Side-chain swaps in a minibinder against a Bacteroidota toxin

The starting design was a helical minibinder of 69 residues, modelled against a toxin from Bacteroidota. The target sequence may represent just one domain.

Target: MTSIAAIESFLQDFKYKLGFWGLFLRTERGKNFETIKELEYSVEDVKNELRDLAVANYSGGPLSDVLYKGADMWVFGKMVQSREVYIKIALGQPSSKVICISFHFAEHSMIYPYK

Starting design: MDDAYFRTPEGQTYLYHMLMDIPDSLSPSEAAIYERAIDLLERSDNPRLRRWARRNAPALRRRIARAAA

The predicted pose of the binder on its target:
């Protein structure tokens, strides 16, 4: 089970890169686009939600991409406008934007190991 | 699907997050993999994941069917 210290370390690295390099948000995924549209969110609003992530929001990771070769993925959840939002993020390449793979309303209840 | 890995805590967490983030479209072979993930979690030794999977299986199967259509 991933430790609290490992989650804190990931969030520190992620938030540093988010601020310095910015965010690549995969809006070509229909669920991401539909969620962001329904929230009436800009990319900056999404970045603000990611900046606020804490250990209590942790749901899973690091997840190795056993089906495809890729960077480790980390999953968080939080309430946004009274709706639970599923968030899947990755650090990306060195000296590059962080990646938000998923930002969409959770279709099923999420599990939070440290909440 | 490697049953040994998917019986581990890491493998079960992976299956849970697979099911939480189903792609917009699935091939028939992919859909079968997602259906098997539900079966595996419904029989999980982790009571939280087992209850979650049993509670959500009908909705998950409908979602898989939509993606495979």
């Amino acid at each position: 089970m991933t430790s609290i210290a490992a989650i804190e370390s990931f969030l520190q690295d992620f938030k540093y890169k988010l601020g310095f390099w910015g965010l690549f948000l995969r809006t070509e995924r229909g669920k991401n686009f539909e969620t962001i549209k329904e929230l009436e969110y800009s990319v900056e609003d999404v970045k603000n939600e990611l900046r606020d992530l804490a250990v209590a929001n942790y749901s899973g990771g690091p997840l190795s991409d056993v089906l495809y070769k890729g960077a480790d993925m980390w999953v968080f959840g939080k309430m946004v406008q009274s709706r639970e939002v599923y968030i899947k993020i990755a650090l990306g390449q060195p000296s590059s934007k962080v990646i938000c793979i998923s930002f969409h309303f959770a279709e099923h209840s999420m599990i939070y190991p440290y909440k | 699907m490697d049953d040994a890995y998917f019986r581990t805590p890491e493998g079960q967490t992976y299956l849970y997050h697979m099911l939480m983030d189903i792609p917009d479209s699935l091939s028939p072979s992919e859909a079968a993999i997602y259906e098997r993930a539900i079966d595996l979690l419904e029989r999980s030794d982790n009571p939280r994941l087992r209850r979650w999977a049993r509670r959500n299986a009908p909705a998950l199967r409908r979602r898989i069917a939509r993606a495979a259509a």

The binder's second helix and the following loop lay across target strands and loops, while its fourth helix met the target loop from Glu107 to Ile111. All structures and binding outcomes here are computer predictions, judged by a model's score for the interface, and none was measured. Each design was compared with the template, meaning the best design so far. Swapped residues belong to the binder, and the partners they touch belong to the target.

The first design had leucine in place of Met20, a second-helix residue resting against Tyr86, His108 and Met110. Predicted affinity was lower, and the model could not place the binder reliably. Methionine's flexible, unbranched chain probably fitted between these residues better than leucine's fork.

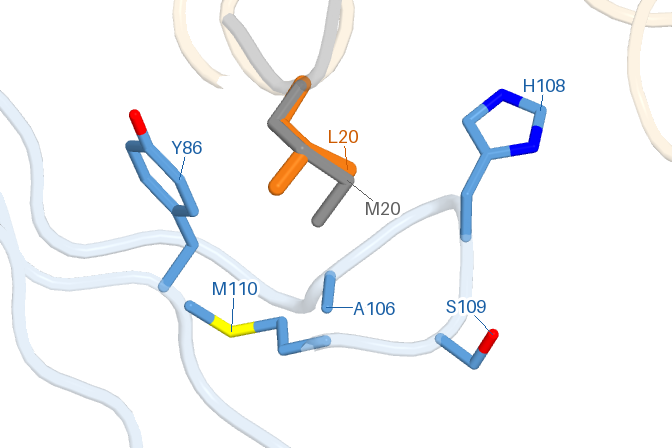
Leucine (orange) in place of Met20 (gray), with target Tyr86, His108 and Met110 in blue. The close-ups each come from a single predicted structure, whose polar contacts are dashed; the description keeps to bonds found in a majority of the models.

Next came proline in place of Tyr16, in the second helix, and lysine in place of Arg48, in the fourth. Both old residues touched Ile111, and the tyrosine hydrogen-bonded to its backbone. The pair was predicted to diminish binding, and no dependable pose emerged. Proline disrupts helices and was the likelier cause, though neither swap was tested alone.

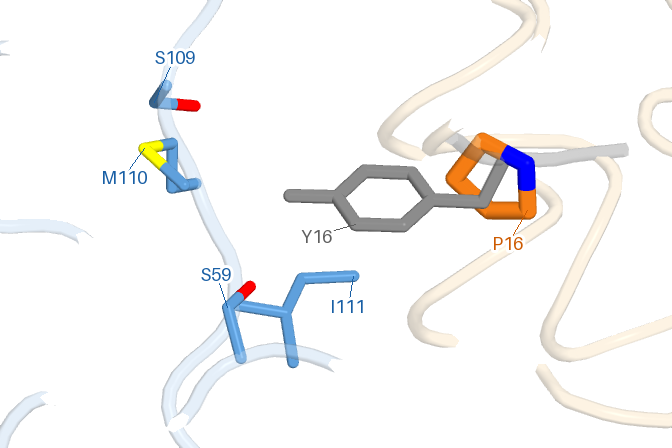
Proline in place of Tyr16, near target Ser109, Met110 and Ile111.

Lysine in place of Trp52 removed a fourth-helix ring that lay against His108. Predicted affinity was about the same. The lysine hydrogen-bonded to Ser109 and touched Ile111, perhaps offsetting the lost ring contact and the loss of binder Tyr16's hydrogen bond.

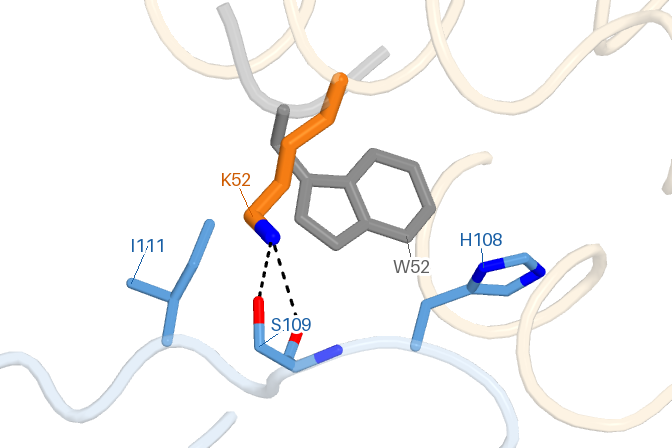
Lysine in place of Trp52, near target His108, Ser109 and Ile111.

Another design combined tryptophan in place of Tyr14, which covered Val66 and Leu67 from the second helix, with glutamate in place of Arg48, beside Ile111. It was level with the template by the score. Tryptophan added contact with Leu63 and a hydrogen bond to the Ser64 backbone, and glutamate still touched Ile111. Unless the effects cancelled, neither the larger ring nor the reversed charge mattered much.

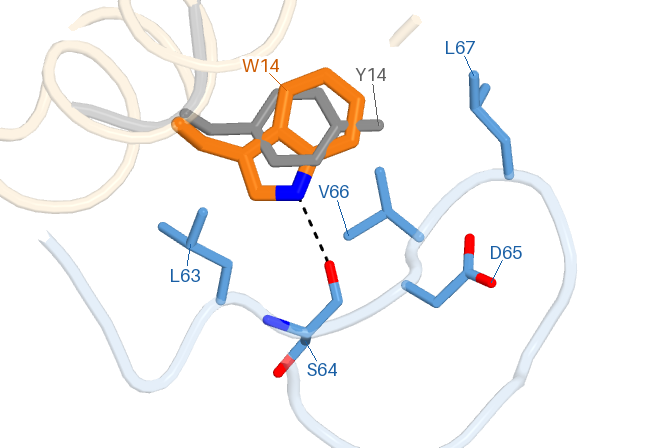
Tryptophan in place of Tyr14, near target Leu63, Ser64, Val66 and Leu67.

Lysine in place of Arg63 altered a fourth-helix residue that formed a salt bridge with Glu107. Predicted binding hardly changed. Lysine kept the bridge and hydrogen-bonded to His108, but its charge sat near the target's Lys31, which may have offset any gain.

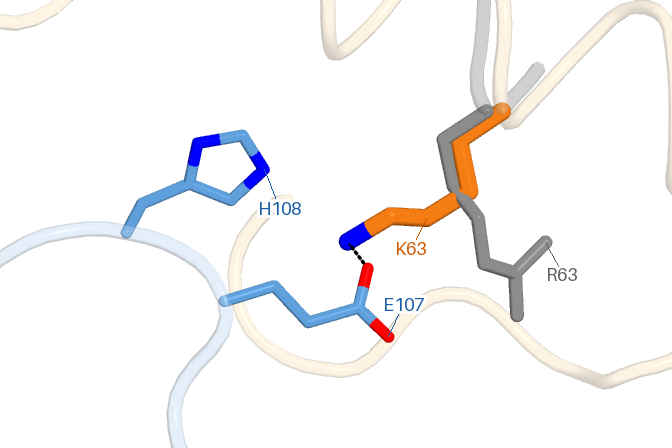
Lysine in place of Arg63, near target Glu107 and His108.

Glutamine in place of Tyr14 was then paired with glutamine in place of Arg63, removing the ring on Val66 and Leu67 and the charge facing Glu107. Predicted affinity was higher, and this became the template. Gln14 hydrogen-bonded to the Ser64 backbone and still touched Val66, while Gln63 hydrogen-bonded to Glu107 and His108. Neutral polar groups seemed to suit these loops, but the credit could not be divided.

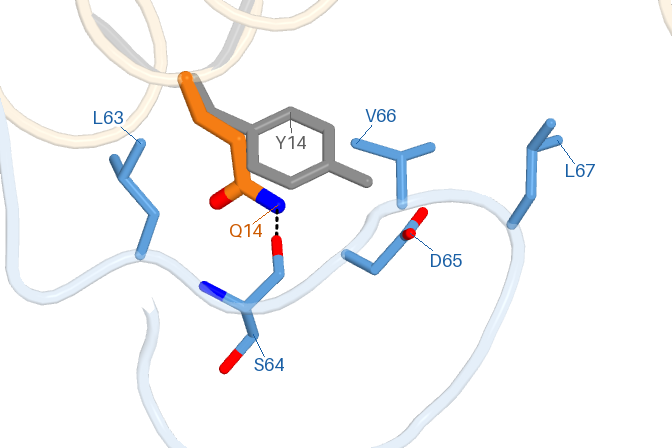
Glutamine in place of Tyr14, near target Ser64, Val66 and Leu67.

Valine in place of Ile22 shortened a loop residue whose backbone hydrogen-bonded to Lys31. The design was comparable by the score and was not kept. The bond survived, as expected of a contact made by the main chain.

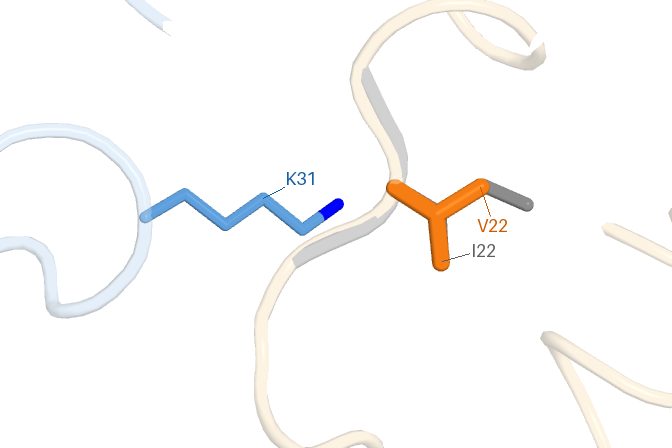
Valine in place of Ile22, near target Lys31.

Glycine in place of Gln63 removed the side chain that bonded to Glu107 and His108. The swap was predicted to boost binding and was carried forward. Gly63 had no lasting target contact, though binder Tyr16 gained a hydrogen bond to the Ser109 backbone. The binder may have settled differently without a long side chain here, but the contacts did not clearly explain the gain.

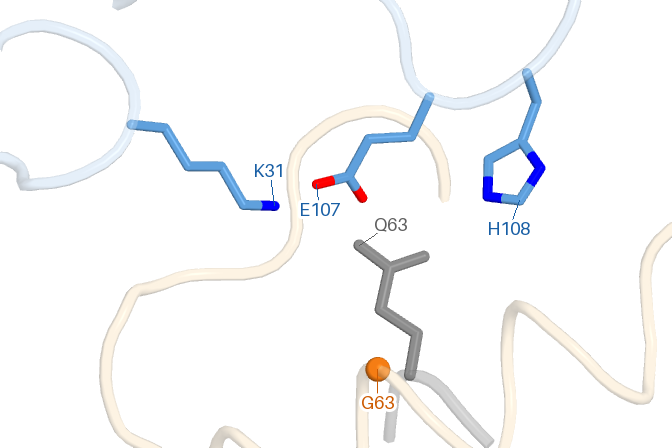
Glycine in place of Gln63, near target Lys31, Glu107 and His108.

Isoleucine in place of Leu60 reshaped a fourth-helix side chain lying against His108. Predicted affinity stayed much as it was, and the template kept leucine. Isoleucine touched the same ring, apparently offering a similar nonpolar surface.

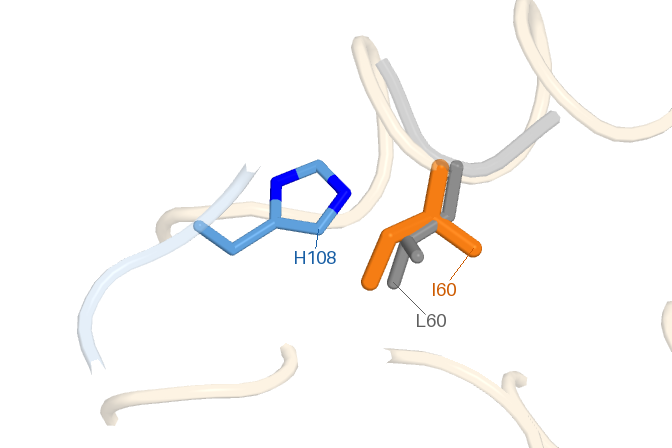
Isoleucine in place of Leu60, near target His108.

One design carried tyrosine in place of Gln14, aspartate in place of His17 and glutamine in place of Met20, all in the second helix. Gln14 had touched Leu63, Ser64 and Val66, and Met20 had touched Tyr86 and His108. His17 had hydrogen-bonded to Ser59 and Tyr86 while nestling against Gly60, Leu63 and Val75. Predicted affinity was far lower, with no trustworthy pose. Putting a charge and a polar amide into largely nonpolar surroundings was a plausible cause, though no single swap could be blamed.

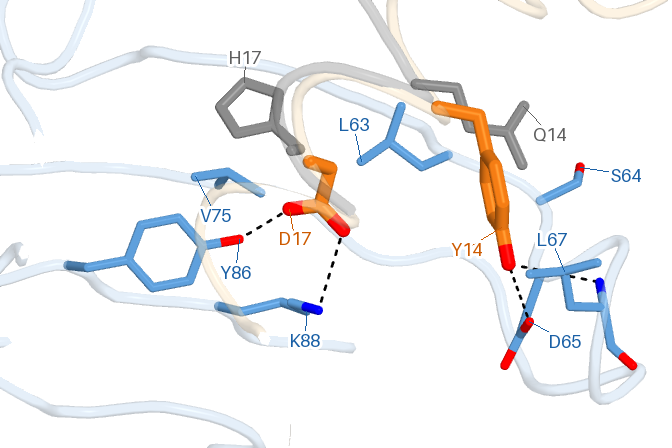
Aspartate in place of His17 and tyrosine in place of Gln14, near target Leu63, Ser64, Val75 and Tyr86.

Tryptophan in place of Asp21 changed a loop residue that formed salt bridges with Arg29 and Lys88 and hydrogen bonds with Ser102 and His104. By the score it was far inferior, and the model found no convincing placement. A bulky neutral ring presumably could not replace a small carboxylate in this positively charged, polar site.

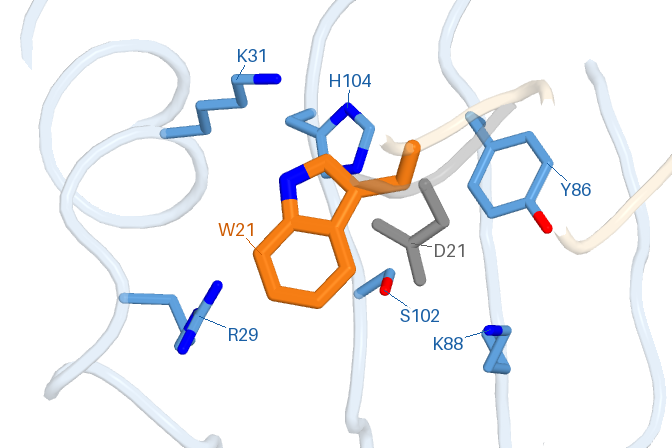
Tryptophan in place of Asp21, near target Arg29, Lys88, Ser102 and His104.

Tyrosine in place of Gln14 came with alanine in place of Glu42. The glutamine had bonded to the Ser64 backbone, whereas the third-helix glutamate had no regular partner on the target. Together they were predicted to diminish binding. Tyr14 lay on Leu63 and Leu67 without that bond, and Ala42 stayed clear of the target. Position 14 was the likelier source, although alanine could have acted indirectly.

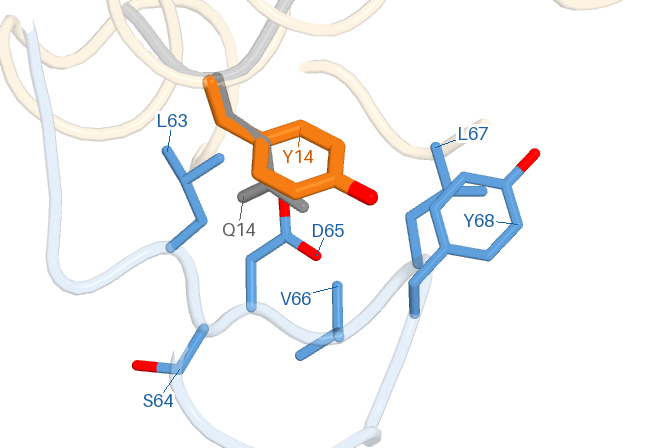
Tyrosine in place of Gln14, near target Leu63, Ser64, Val66 and Leu67.

The next design had valine in place of Tyr16, glutamine in place of Arg48 and histidine in place of Asn56. Tyr16 had bonded to the backbone of Ser109 and Ile111, Arg48 had touched Ile111, and Asn56, in the fourth helix, had bonded to His108. Predicted affinity was higher, and all three entered the template. Val16 lost regular contact and Gln48 only grazed Ile111, while His56 lay against His108 and hydrogen-bonded to Ser109. Binder His17 also gained a bond to the Ser59 side chain. The new histidine may have secured the target loop, but its effect was not isolated.

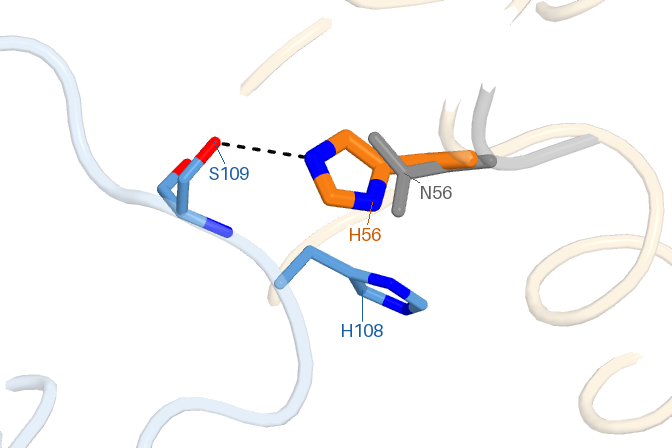
Histidine in place of Asn56, near target His108 and Ser109.

Isoleucine in place of Leu60, still against His108, was tried on this template. It proved superior by the score and was kept. Isoleucine touched the same residue, so the contacts did not explain why a previously neutral swap now helped. The binder's new His56, one helical turn away, may have changed the fit.

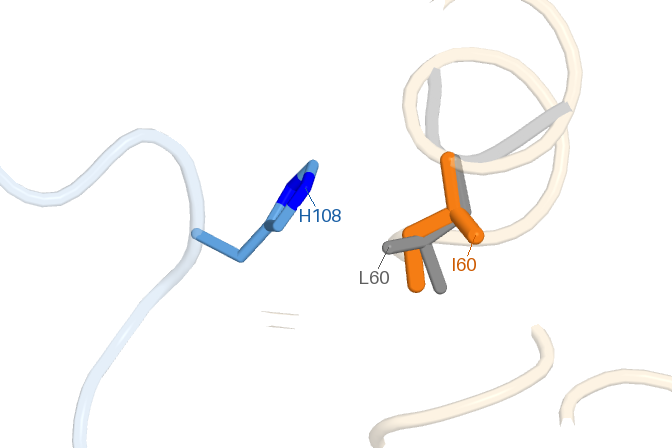
Isoleucine in place of Leu60, beside target His108.

Tryptophan in place of Ile22 enlarged the loop residue whose backbone bonded to Lys31. Predicted affinity fell steeply. The backbone bonded to Arg29 instead, suggesting that the large ring displaced a loop that had tolerated valine.

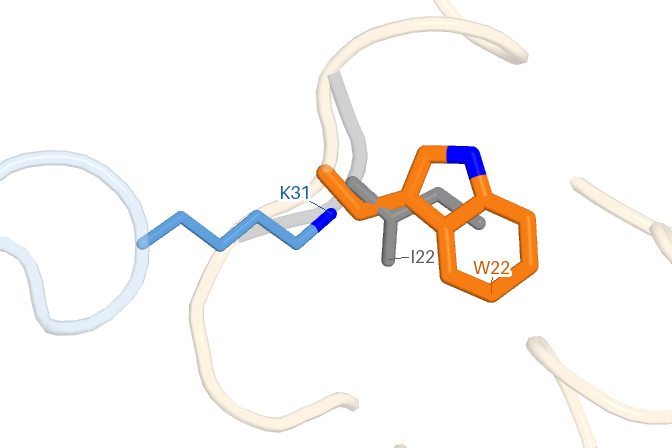
Tryptophan in place of Ile22, near target Lys31.

Leucine in place of Met20 was combined with valine in place of Trp52. Methionine had rested on Tyr86 and His108, and tryptophan by now bonded to Ser109 and touched Ile111. The pair was predicted to diminish binding sharply, leaving no reliable pose. Leucine alone had already scored worse, and valine, unable to make side-chain hydrogen bonds as tryptophan and lysine did, may have added to the loss.

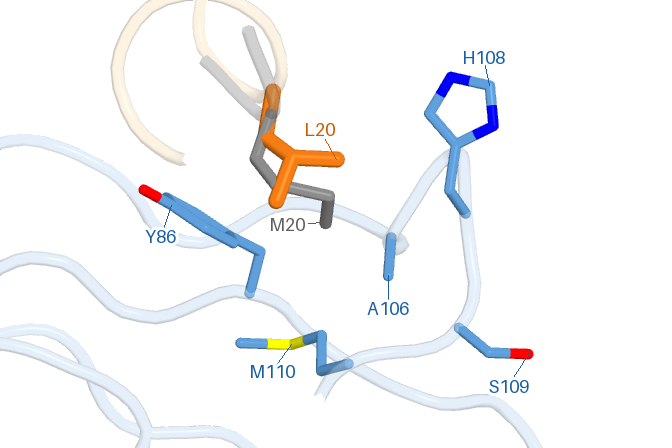
Leucine in place of Met20, near target Tyr86, His108 and Met110.

Tyrosine in place of Gln14 was also tested alone, replacing the contacts with Leu63, Val66 and the Ser64 backbone. The design was inferior by the score. Tyr14 touched Ser64 and Val66 but hydrogen-bonded to Asp65 instead, and binder His17 lost its bond to the Ser59 side chain. Glutamine's slimmer shape may have mattered along with its backbone bond, since tryptophan had made that bond without evident gain.

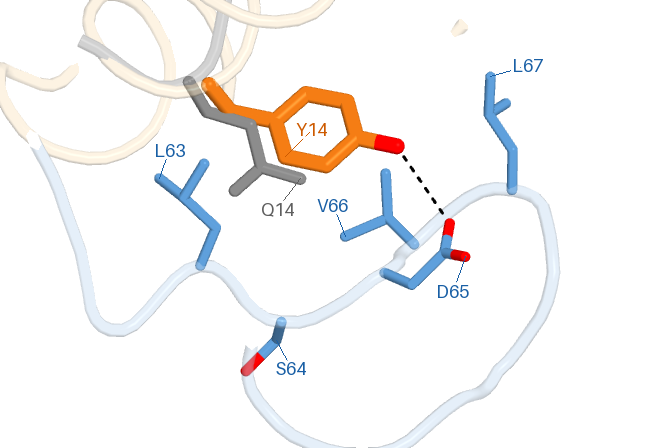
Tyrosine in place of Gln14, near target Ser64, Asp65 and Val66.

The best design overall carried Gln14, Val16, Gln48, His56, Ile60 and Gly63. Its predicted affinity was far higher than that of the start, and its interface was modelled with confidence.

Final design: MDDAYFRTPEGQTQLVHMLMDIPDSLSPSEAAIYERAIDLLERSDNPQLRRWARRHAPAIRRGIARAAA

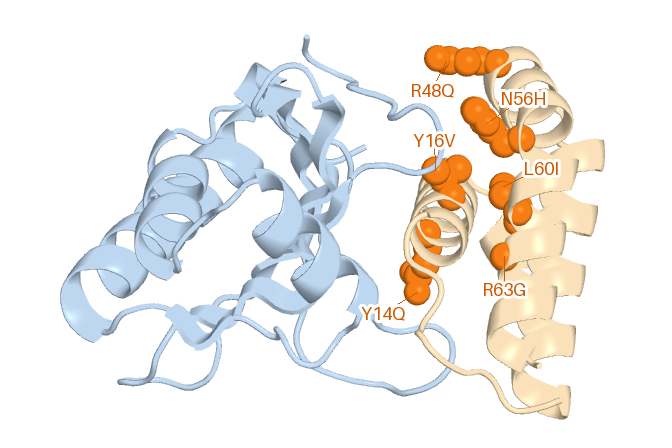
The final complex, with the target pale blue, the binder pale orange and side chains that differ from the start as orange spheres.

The predictions favored a binder centred on Asp21, a small acid facing target Arg29 and Lys88, and Met20, a flexible nonpolar chain against target Tyr86 and His108. Binder His17 supplied both packing and hydrogen bonds between target Ser59 and Tyr86, though it was never swapped alone. Around this centre, the favored design had glutamine at 14 for the target's Ser64 backbone, a modest aliphatic residue at 22, hydrogen-bonding side chains at 52 and 56 for target Ser109, and isoleucine at 60 against target His108. Positions 16 and 48 needed little target contact, and 63 did best without a side chain. The predictions argued against leucine at 20, tryptophan at 21 or 22 and tyrosine at 14, and, less certainly, against proline at 16, aspartate at 17, glutamine at 20 and valine at 52.